# Side-chain replacements in a minibinder for a Streptomyces DUF2007 protein

The starting design is a 76-residue minibinder with three helices and one strand, modelled against a DUF2007 domain-containing protein from Streptomyces. Its strand pairs with a target strand through backbone hydrogen bonds. Its first and third helices lie across the target's sheet, while the second rests against a target helix.

Target sequence: MAAINDPTTVFEALIAAHGIQVVELDSPFDGLYGHYLQHKDGTRLLVVPAGQDPSTRLWAARALLAHQGVMPV

Starting binder sequence: SSRLKRELAILRRMLRDIDKGEVKEFVEARPKGAKGPPTPAAIAAAIKAASPKERKRMMKEITKLAIKIVERKLNN

This is the structural model for those sequences.
């Protein structure tokens, strides 16, 4: 199967692999690509703007997880 | 649903614990004038530039909005 570059599918695999809860918001912050929150107990939340381009969302998720030290899928 | 109730409890705990320093955050914002994604160094610099007080405020606001969304889903 050659549909491996679908950014929505890759994004969903990435968040599932890292146990991340995703919430979509009308952005309250200008220019926000994503906001990653991690509780000391391991709970992981990624907040993204509603209607975000899927490739941009995937890039933002990878960048945020790389900064956290979690490897992108 | 029980999944939504668990998510709500997690979010409420996260909101309560931000002031205790038990929540870390990372933020990605589009650099002005940039068309492509920023490098990891640019991301780290942007996060470092936000004051601790501003980061805490952003964490609380986002967590409150997430709670509202889950509450709406639970009540539908």
């Amino acid at each position: 199967m050659a549909a491996i570059n679908d950014p929505t599918t890759v994004f969903e695999a990435l968040i599932a692999a890292h146990g991340i809860q995703v919430v979509e918001l009308d952005s309250p912050f200008d220019g926000l690509y994503g906001h990653y929150l991690q509780h000391k107990d391991g709970t992981r939340l990624l907040v993204v703007p509603a209607g975000q381009d899927p490739s941009t969302r995937l890039w933002a998720a990878r960048a945020l997880l790389a900064h956290q030290g979690v490897m992108p899928v | 649903s029980s999944r939504l109730k668990r998510e709500l409890a997690i979010l409420r705990r996260m909101l309560r614990d931000i002031d205790k320093g038990e929540v870390k955050e990372f933020v990605e914002a589009r650099p002005k004038g940039a068309k492509g994604p920023p490098t990891p160094a640019a991301i780290a610099a942007a996060i470092k530039a936000a004051s601790p007080k501003e980061r805490k405020r952003m964490m609380k606001e986002i967590t409150k909005l997430a709670i509202k969304i889950v509450e709406r889903k639970l009540n539908n």

All structures and binding effects here are computed, not measured. Each mutant makes one replacement in the baseline, the best binder so far.

1. Is the Glu28Gln mutant predicted to bind the target more strongly? No, it appears comparable, and the baseline stands. At this position on the binder's strand, both residues form backbone hydrogen bonds with target Tyr33 and Gly34 and lie against Tyr33 and Leu64. Glutamine removes the charge but keeps the bulk, which suggests that charge matters little here.

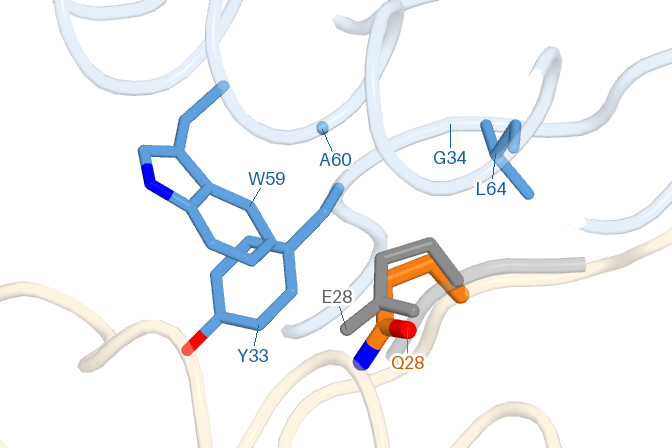
Glu28Gln, with the old side chain in gray, the new one in orange, and target residues including Tyr33, Gly34 and Leu64 in blue. Here and below, any dashes link polar atoms that lie close in one sampled model; a bond that most other predictions lack is treated as absent in the text.

2. Would Pro37Met disrupt binding? No, predicted binding looks undisturbed. The proline, in a binder loop, rests on target Trp59, and the longer methionine reaches Thr56 as well. Elsewhere, binder Arg30 gains contact with target Gly31, while binder Met14 loses target Leu45. With no net benefit, proline stays.

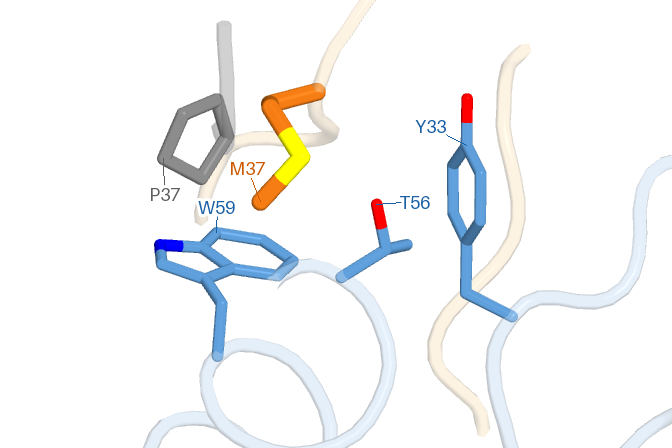
Pro37Met beside target Tyr33, Thr56 and Trp59.

3. Does Glu7Ile leave predicted binding better or worse than the baseline's? Better, and this mutant becomes the baseline. The glutamate in the binder's first helix lies against target Gln21, whereas isoleucine only grazes Gln21 and Val23. Binder Phe26 also loses contact with target Tyr36, so the contacts do not explain the gain. Possibly an uncharged side chain is easier to shield from water here.

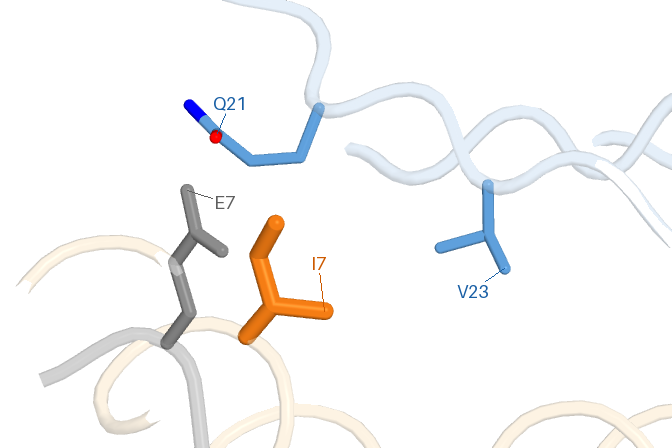
Glu7Ile near target Gln21 and Val23.

4. Could Arg30His strengthen the binder's hold? No, binding is expected to stay level, so arginine remains. Histidine keeps this loop position's backbone hydrogen bond with target Gly31 and still leans on target Tyr33, but loses the hydrogen bond to that tyrosine. Binder Phe26 regains target Tyr36. The lost bond seems to be dispensable.

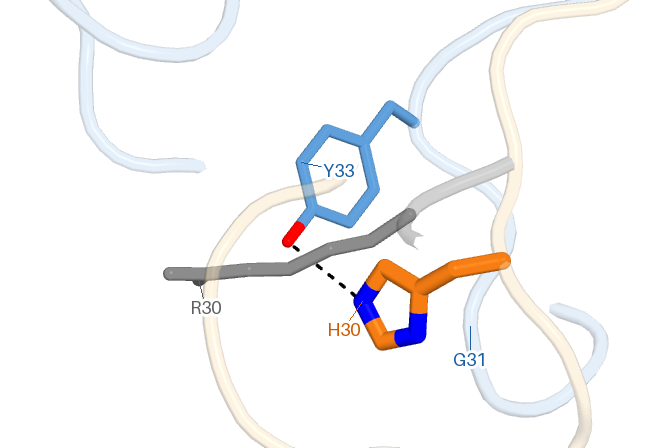
Arg30His with target Gly31 and Tyr33.

5. Is the Pro37Val mutant predicted to bind more strongly? No, it appears comparable and is set aside. Valine gives up the loop proline's contact with target Trp59 and only brushes target Tyr33, while binder Arg30 gains a salt bridge with target Asp30. These changes may cancel, or each may count for little.

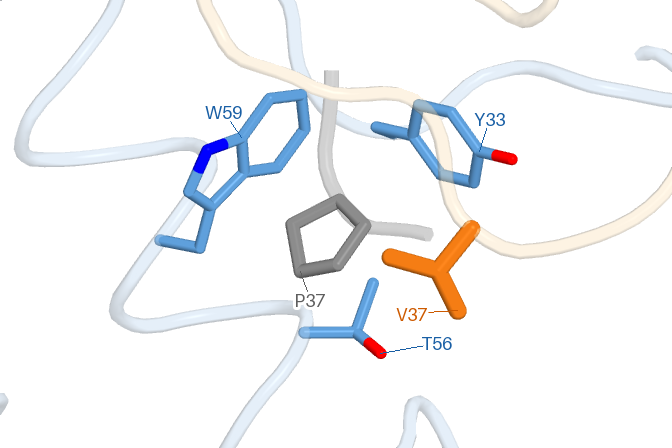
Pro37Val with target Tyr33, Thr56 and Trp59.

6. Would Glu61Tyr disrupt binding? No, modelled binding is about the same, and the baseline holds. The glutamate in the binder's third helix hardly reaches target Phe29, whereas tyrosine settles against it. Aromatic rings often pair well, but covering more of this target loop residue brings no evident advantage.

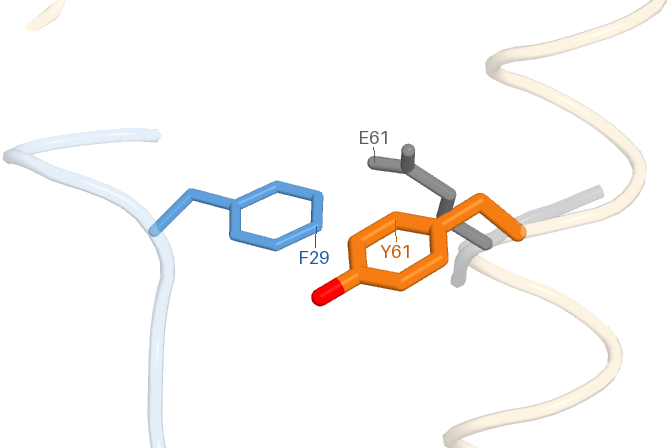
Glu61Tyr next to target Phe29.

7. Does Glu28Phe leave predicted binding better or worse? Neither; it looks about equal, and the replacement is dropped. Phenylalanine preserves the strand's backbone bonds with target Tyr33 and Gly34, along with its contacts to Tyr33 and Leu64. A large hydrophobic ring apparently serves these neighbours no better than glutamate does.

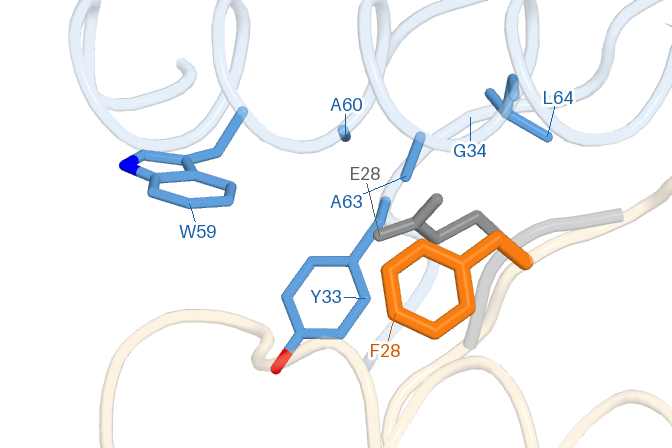
Glu28Phe among target Tyr33, Gly34, Trp59, Ala60, Ala63 and Leu64.

8. Could Val27Leu boost binding? No, it is predicted to stay level, so valine remains. Both side chains extend from the binder's strand to touch target His35, and leucine's extra carbon finds no new partner. A salt bridge between binder Glu22 and target Lys40 disappears with no apparent net cost.

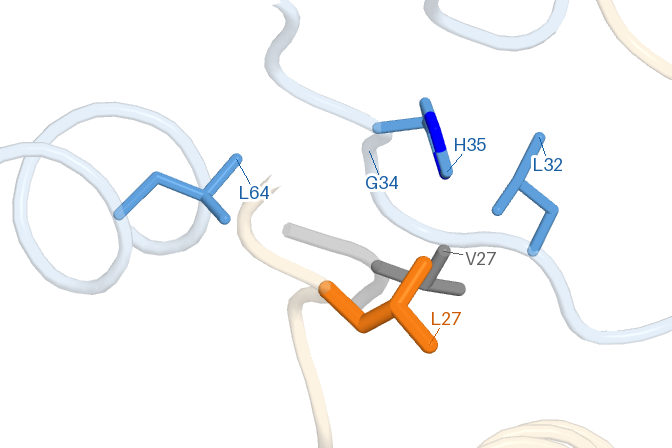
Val27Leu with target Leu32, Gly34, His35 and Leu64.

9. Is the Ile69Thr mutant predicted to bind more strongly? Yes, it appears to, and it becomes the baseline. Isoleucine in the third helix touches target Leu25, while threonine touches both Leu25 and Asp26. A smaller side chain bearing a hydroxyl plausibly suits this border between hydrophobic and charged surface. Shifts nearby may also contribute: binder Ala66 meets target Val47 and binder Val70 meets target Val23, although binder Ile62 loses target Phe29.

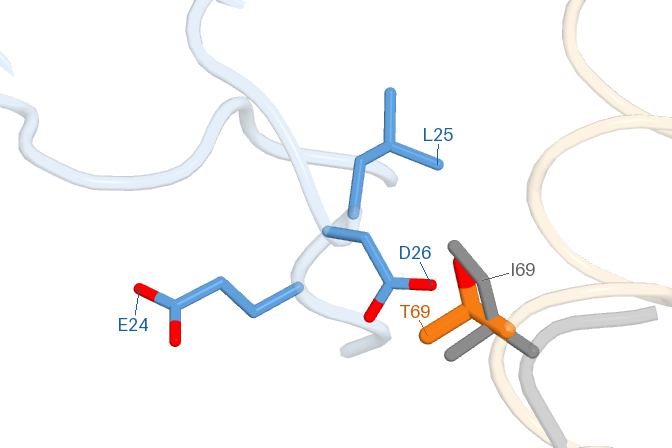
Ile69Thr beside target Glu24, Leu25 and Asp26.

10. Would Arg3Tyr disrupt binding? No, computed binding looks unchanged, and arginine is kept. Near the start of the first helix, arginine only skims target Gln21 and Val22. Tyrosine forms a hydrogen bond to Gln21, and binder Ile7 closes in on the same residue. Such a bond may add little because water can satisfy both partners just as well.

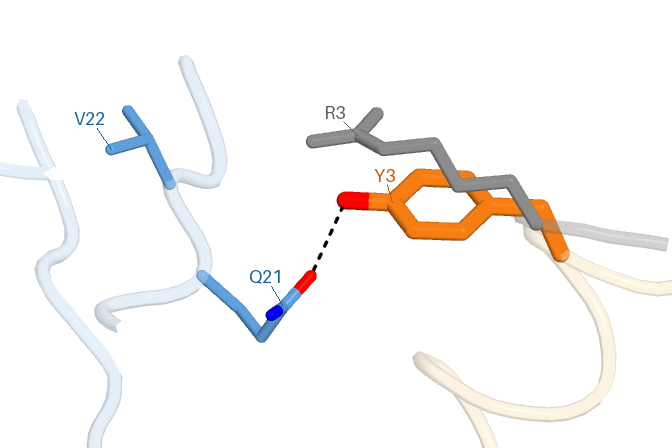
Arg3Tyr near target Gln21 and Val22.

11. Does Val70Phe leave predicted binding better or worse? Worse, so valine stays. Either residue contacts target Val23 from the third helix, but the surroundings change. Binder Ile62 gains target Leu25 and Phe29, while binder Ala66 loses target Val47 and binder Met14 loses target Gln38. The backbone bond between binder Glu28 and target Tyr33 also goes. The bulky ring may be changing how the whole binder sits.

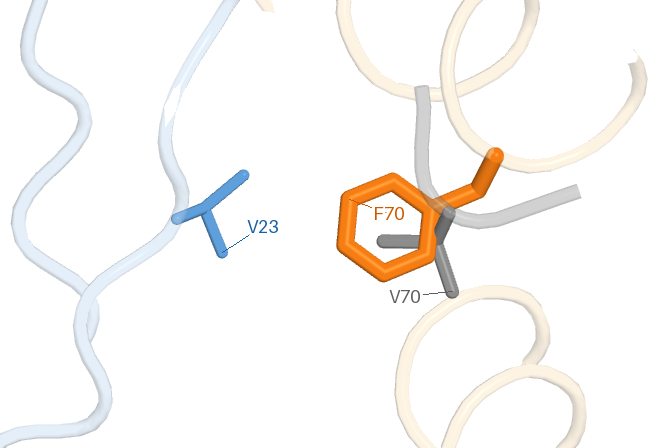
Val70Phe next to target Val23.

12. Could Arg30Phe tighten binding? No, it is expected to stay level, and the baseline stands. Like histidine, phenylalanine retains the loop's backbone bond with target Gly31 and lies against target Tyr33 without arginine's hydrogen bond to it. The backbone pairing and some cover for the tyrosine seem sufficient. Binder Met14 also loses contact with target Gln38, without evident effect.

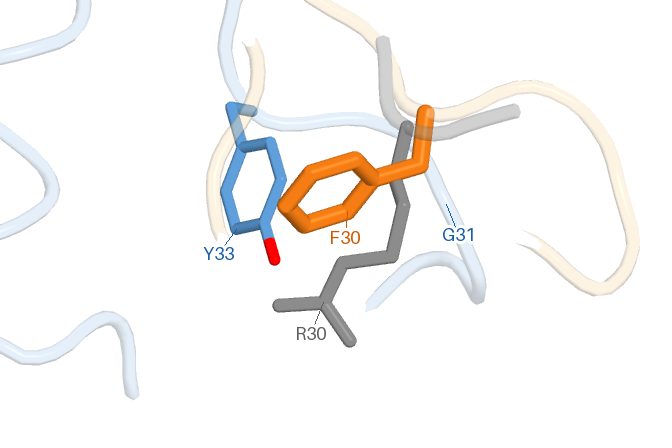
Arg30Phe with target Gly31 and Tyr33.

13. Is Glu28Gln predicted to strengthen binding when made in the present baseline? No, it again appears comparable and is not kept. The backbone bonds persist, as do the contacts with target Tyr33 and Leu64, while the side chain trades target Ala63 for Ala60. Binder Ile62 loses target Leu32. Removing the charge alone still seems to achieve little.

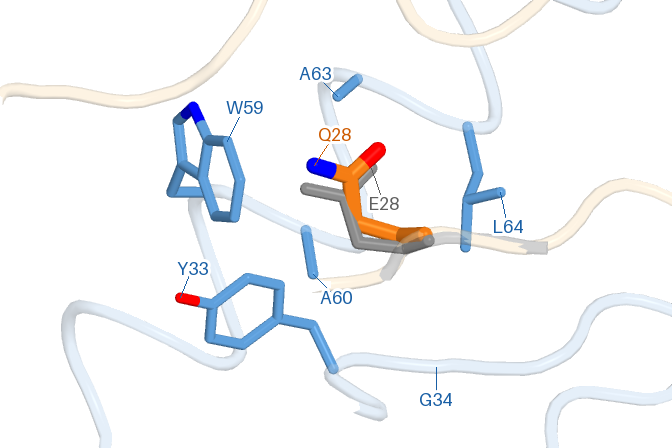
Glu28Gln among target Tyr33, Gly34, Trp59, Ala60, Ala63 and Leu64.

14. Would Glu28Ala disrupt binding? No, it greatly enhances predicted binding, and this mutant becomes the baseline. Alanine keeps the strand's backbone bonds and its contacts with target Tyr33 and Leu64, but no longer reaches Ala63. Binder Ile43 now meets target Tyr33 and Thr56, binder Pro38 shifts from target Trp59 to Thr56, and binder Val70 loses target Val23. Since glutamate, glutamine and phenylalanine all fare alike, small size is the likely advantage: it may let the binder's second helix and the preceding loop settle closer to the target.

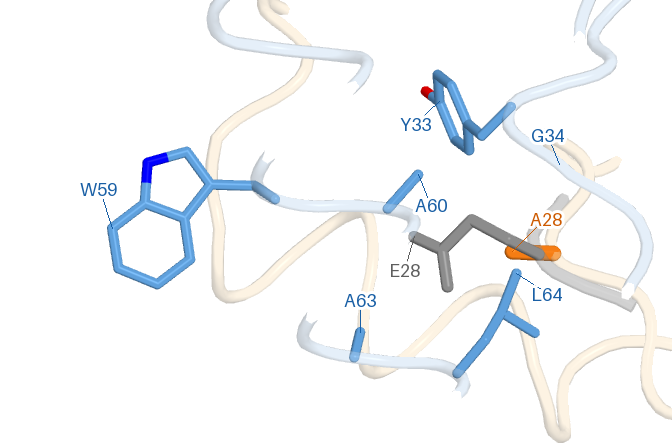
Glu28Ala among target Tyr33, Gly34, Trp59, Ala60, Ala63 and Leu64.

15. Does Met59Ser leave predicted binding better or worse? Better, and serine joins the baseline. Methionine in the third helix rests against target His35. Serine maintains that contact and adds a hydrogen bond to the histidine, while binder Glu25 loses its own bond to it. The histidine thus changes partners, and a short hydroxyl side chain may suit its polar ring better than a long, flexible hydrophobic one.

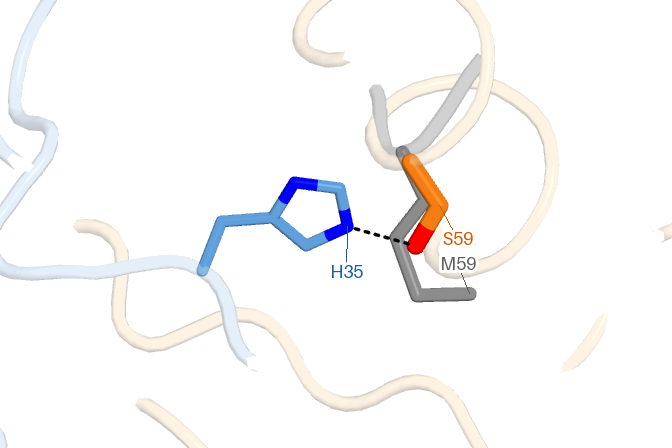
Met59Ser beside target His35.

16. Could Ala44Ile boost binding? No, it is predicted to stay level, so alanine remains. From the second helix, both residues make only glancing contact with target Ala63, so the added hydrophobic bulk seems to go unused. Binder Lys48 also loses contact with target His67.

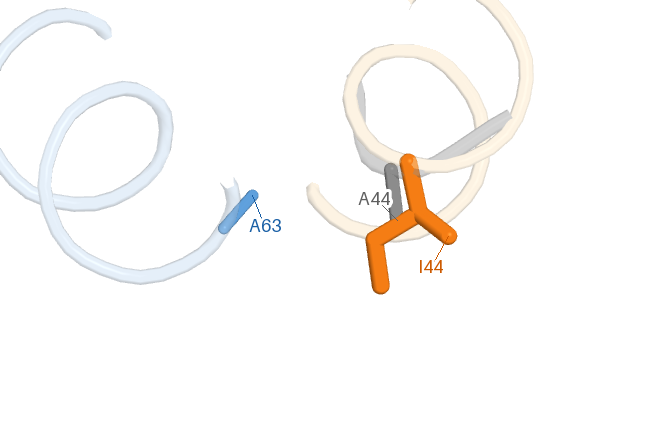
Ala44Ile near target Ala63.

The best design overall carries Glu7Ile, Glu28Ala, Met59Ser and Ile69Thr. It is predicted to bind far better than the starting design, and its interface is modelled with confidence.

Final binder sequence: SSRLKRILAILRRMLRDIDKGEVKEFVAARPKGAKGPPTPAAIAAAIKAASPKERKRMSKEITKLAIKTVERKLNN

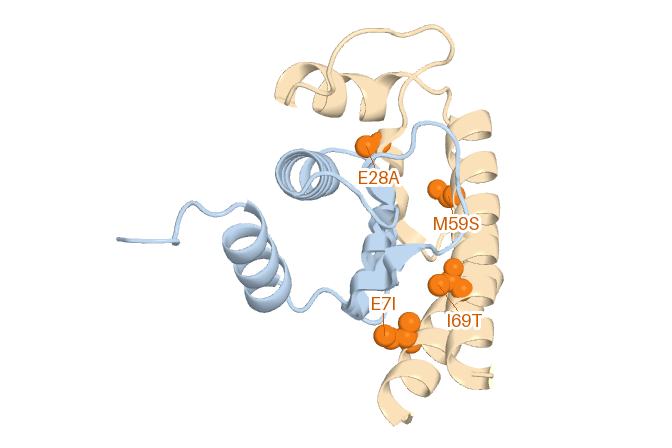
The final complex, with the target in pale blue, the binder in pale orange, and the side chains that differ from the start as orange spheres.

What does this target want from a binder? The predictions favor a backbone paired with target Gly31, Tyr33, Gly34, Tyr36, Gln38 and Lys40, flanked by hydrophobic side chains. In the final model, binder Ile10, Leu11 and Met14 cover the patch around target Leu37, Thr43 and Leu45. Binder Phe26, Ile43 and Ile47 line the target helix from Trp59 to Gln68, and binder Ile62 and Ala66 meet target Val47. None of these binder residues is varied, so their importance is inferred from the structure alone.

Among the varied binder positions, the predictions most strongly favor a small residue, alanine, at 28. They also favor isoleucine over glutamate at 7, and short hydroxyl side chains facing polar partners: serine at 59 for target His35, and threonine at 69, which hydrogen bonds to target Asp26 in the final model. The replacements tried at binder positions 3, 27, 30, 37, 44 and 61 make little predicted difference, even when they add a contact. The thing to avoid, by these predictions, is excess bulk, whether a long side chain at 28 or phenylalanine at 70.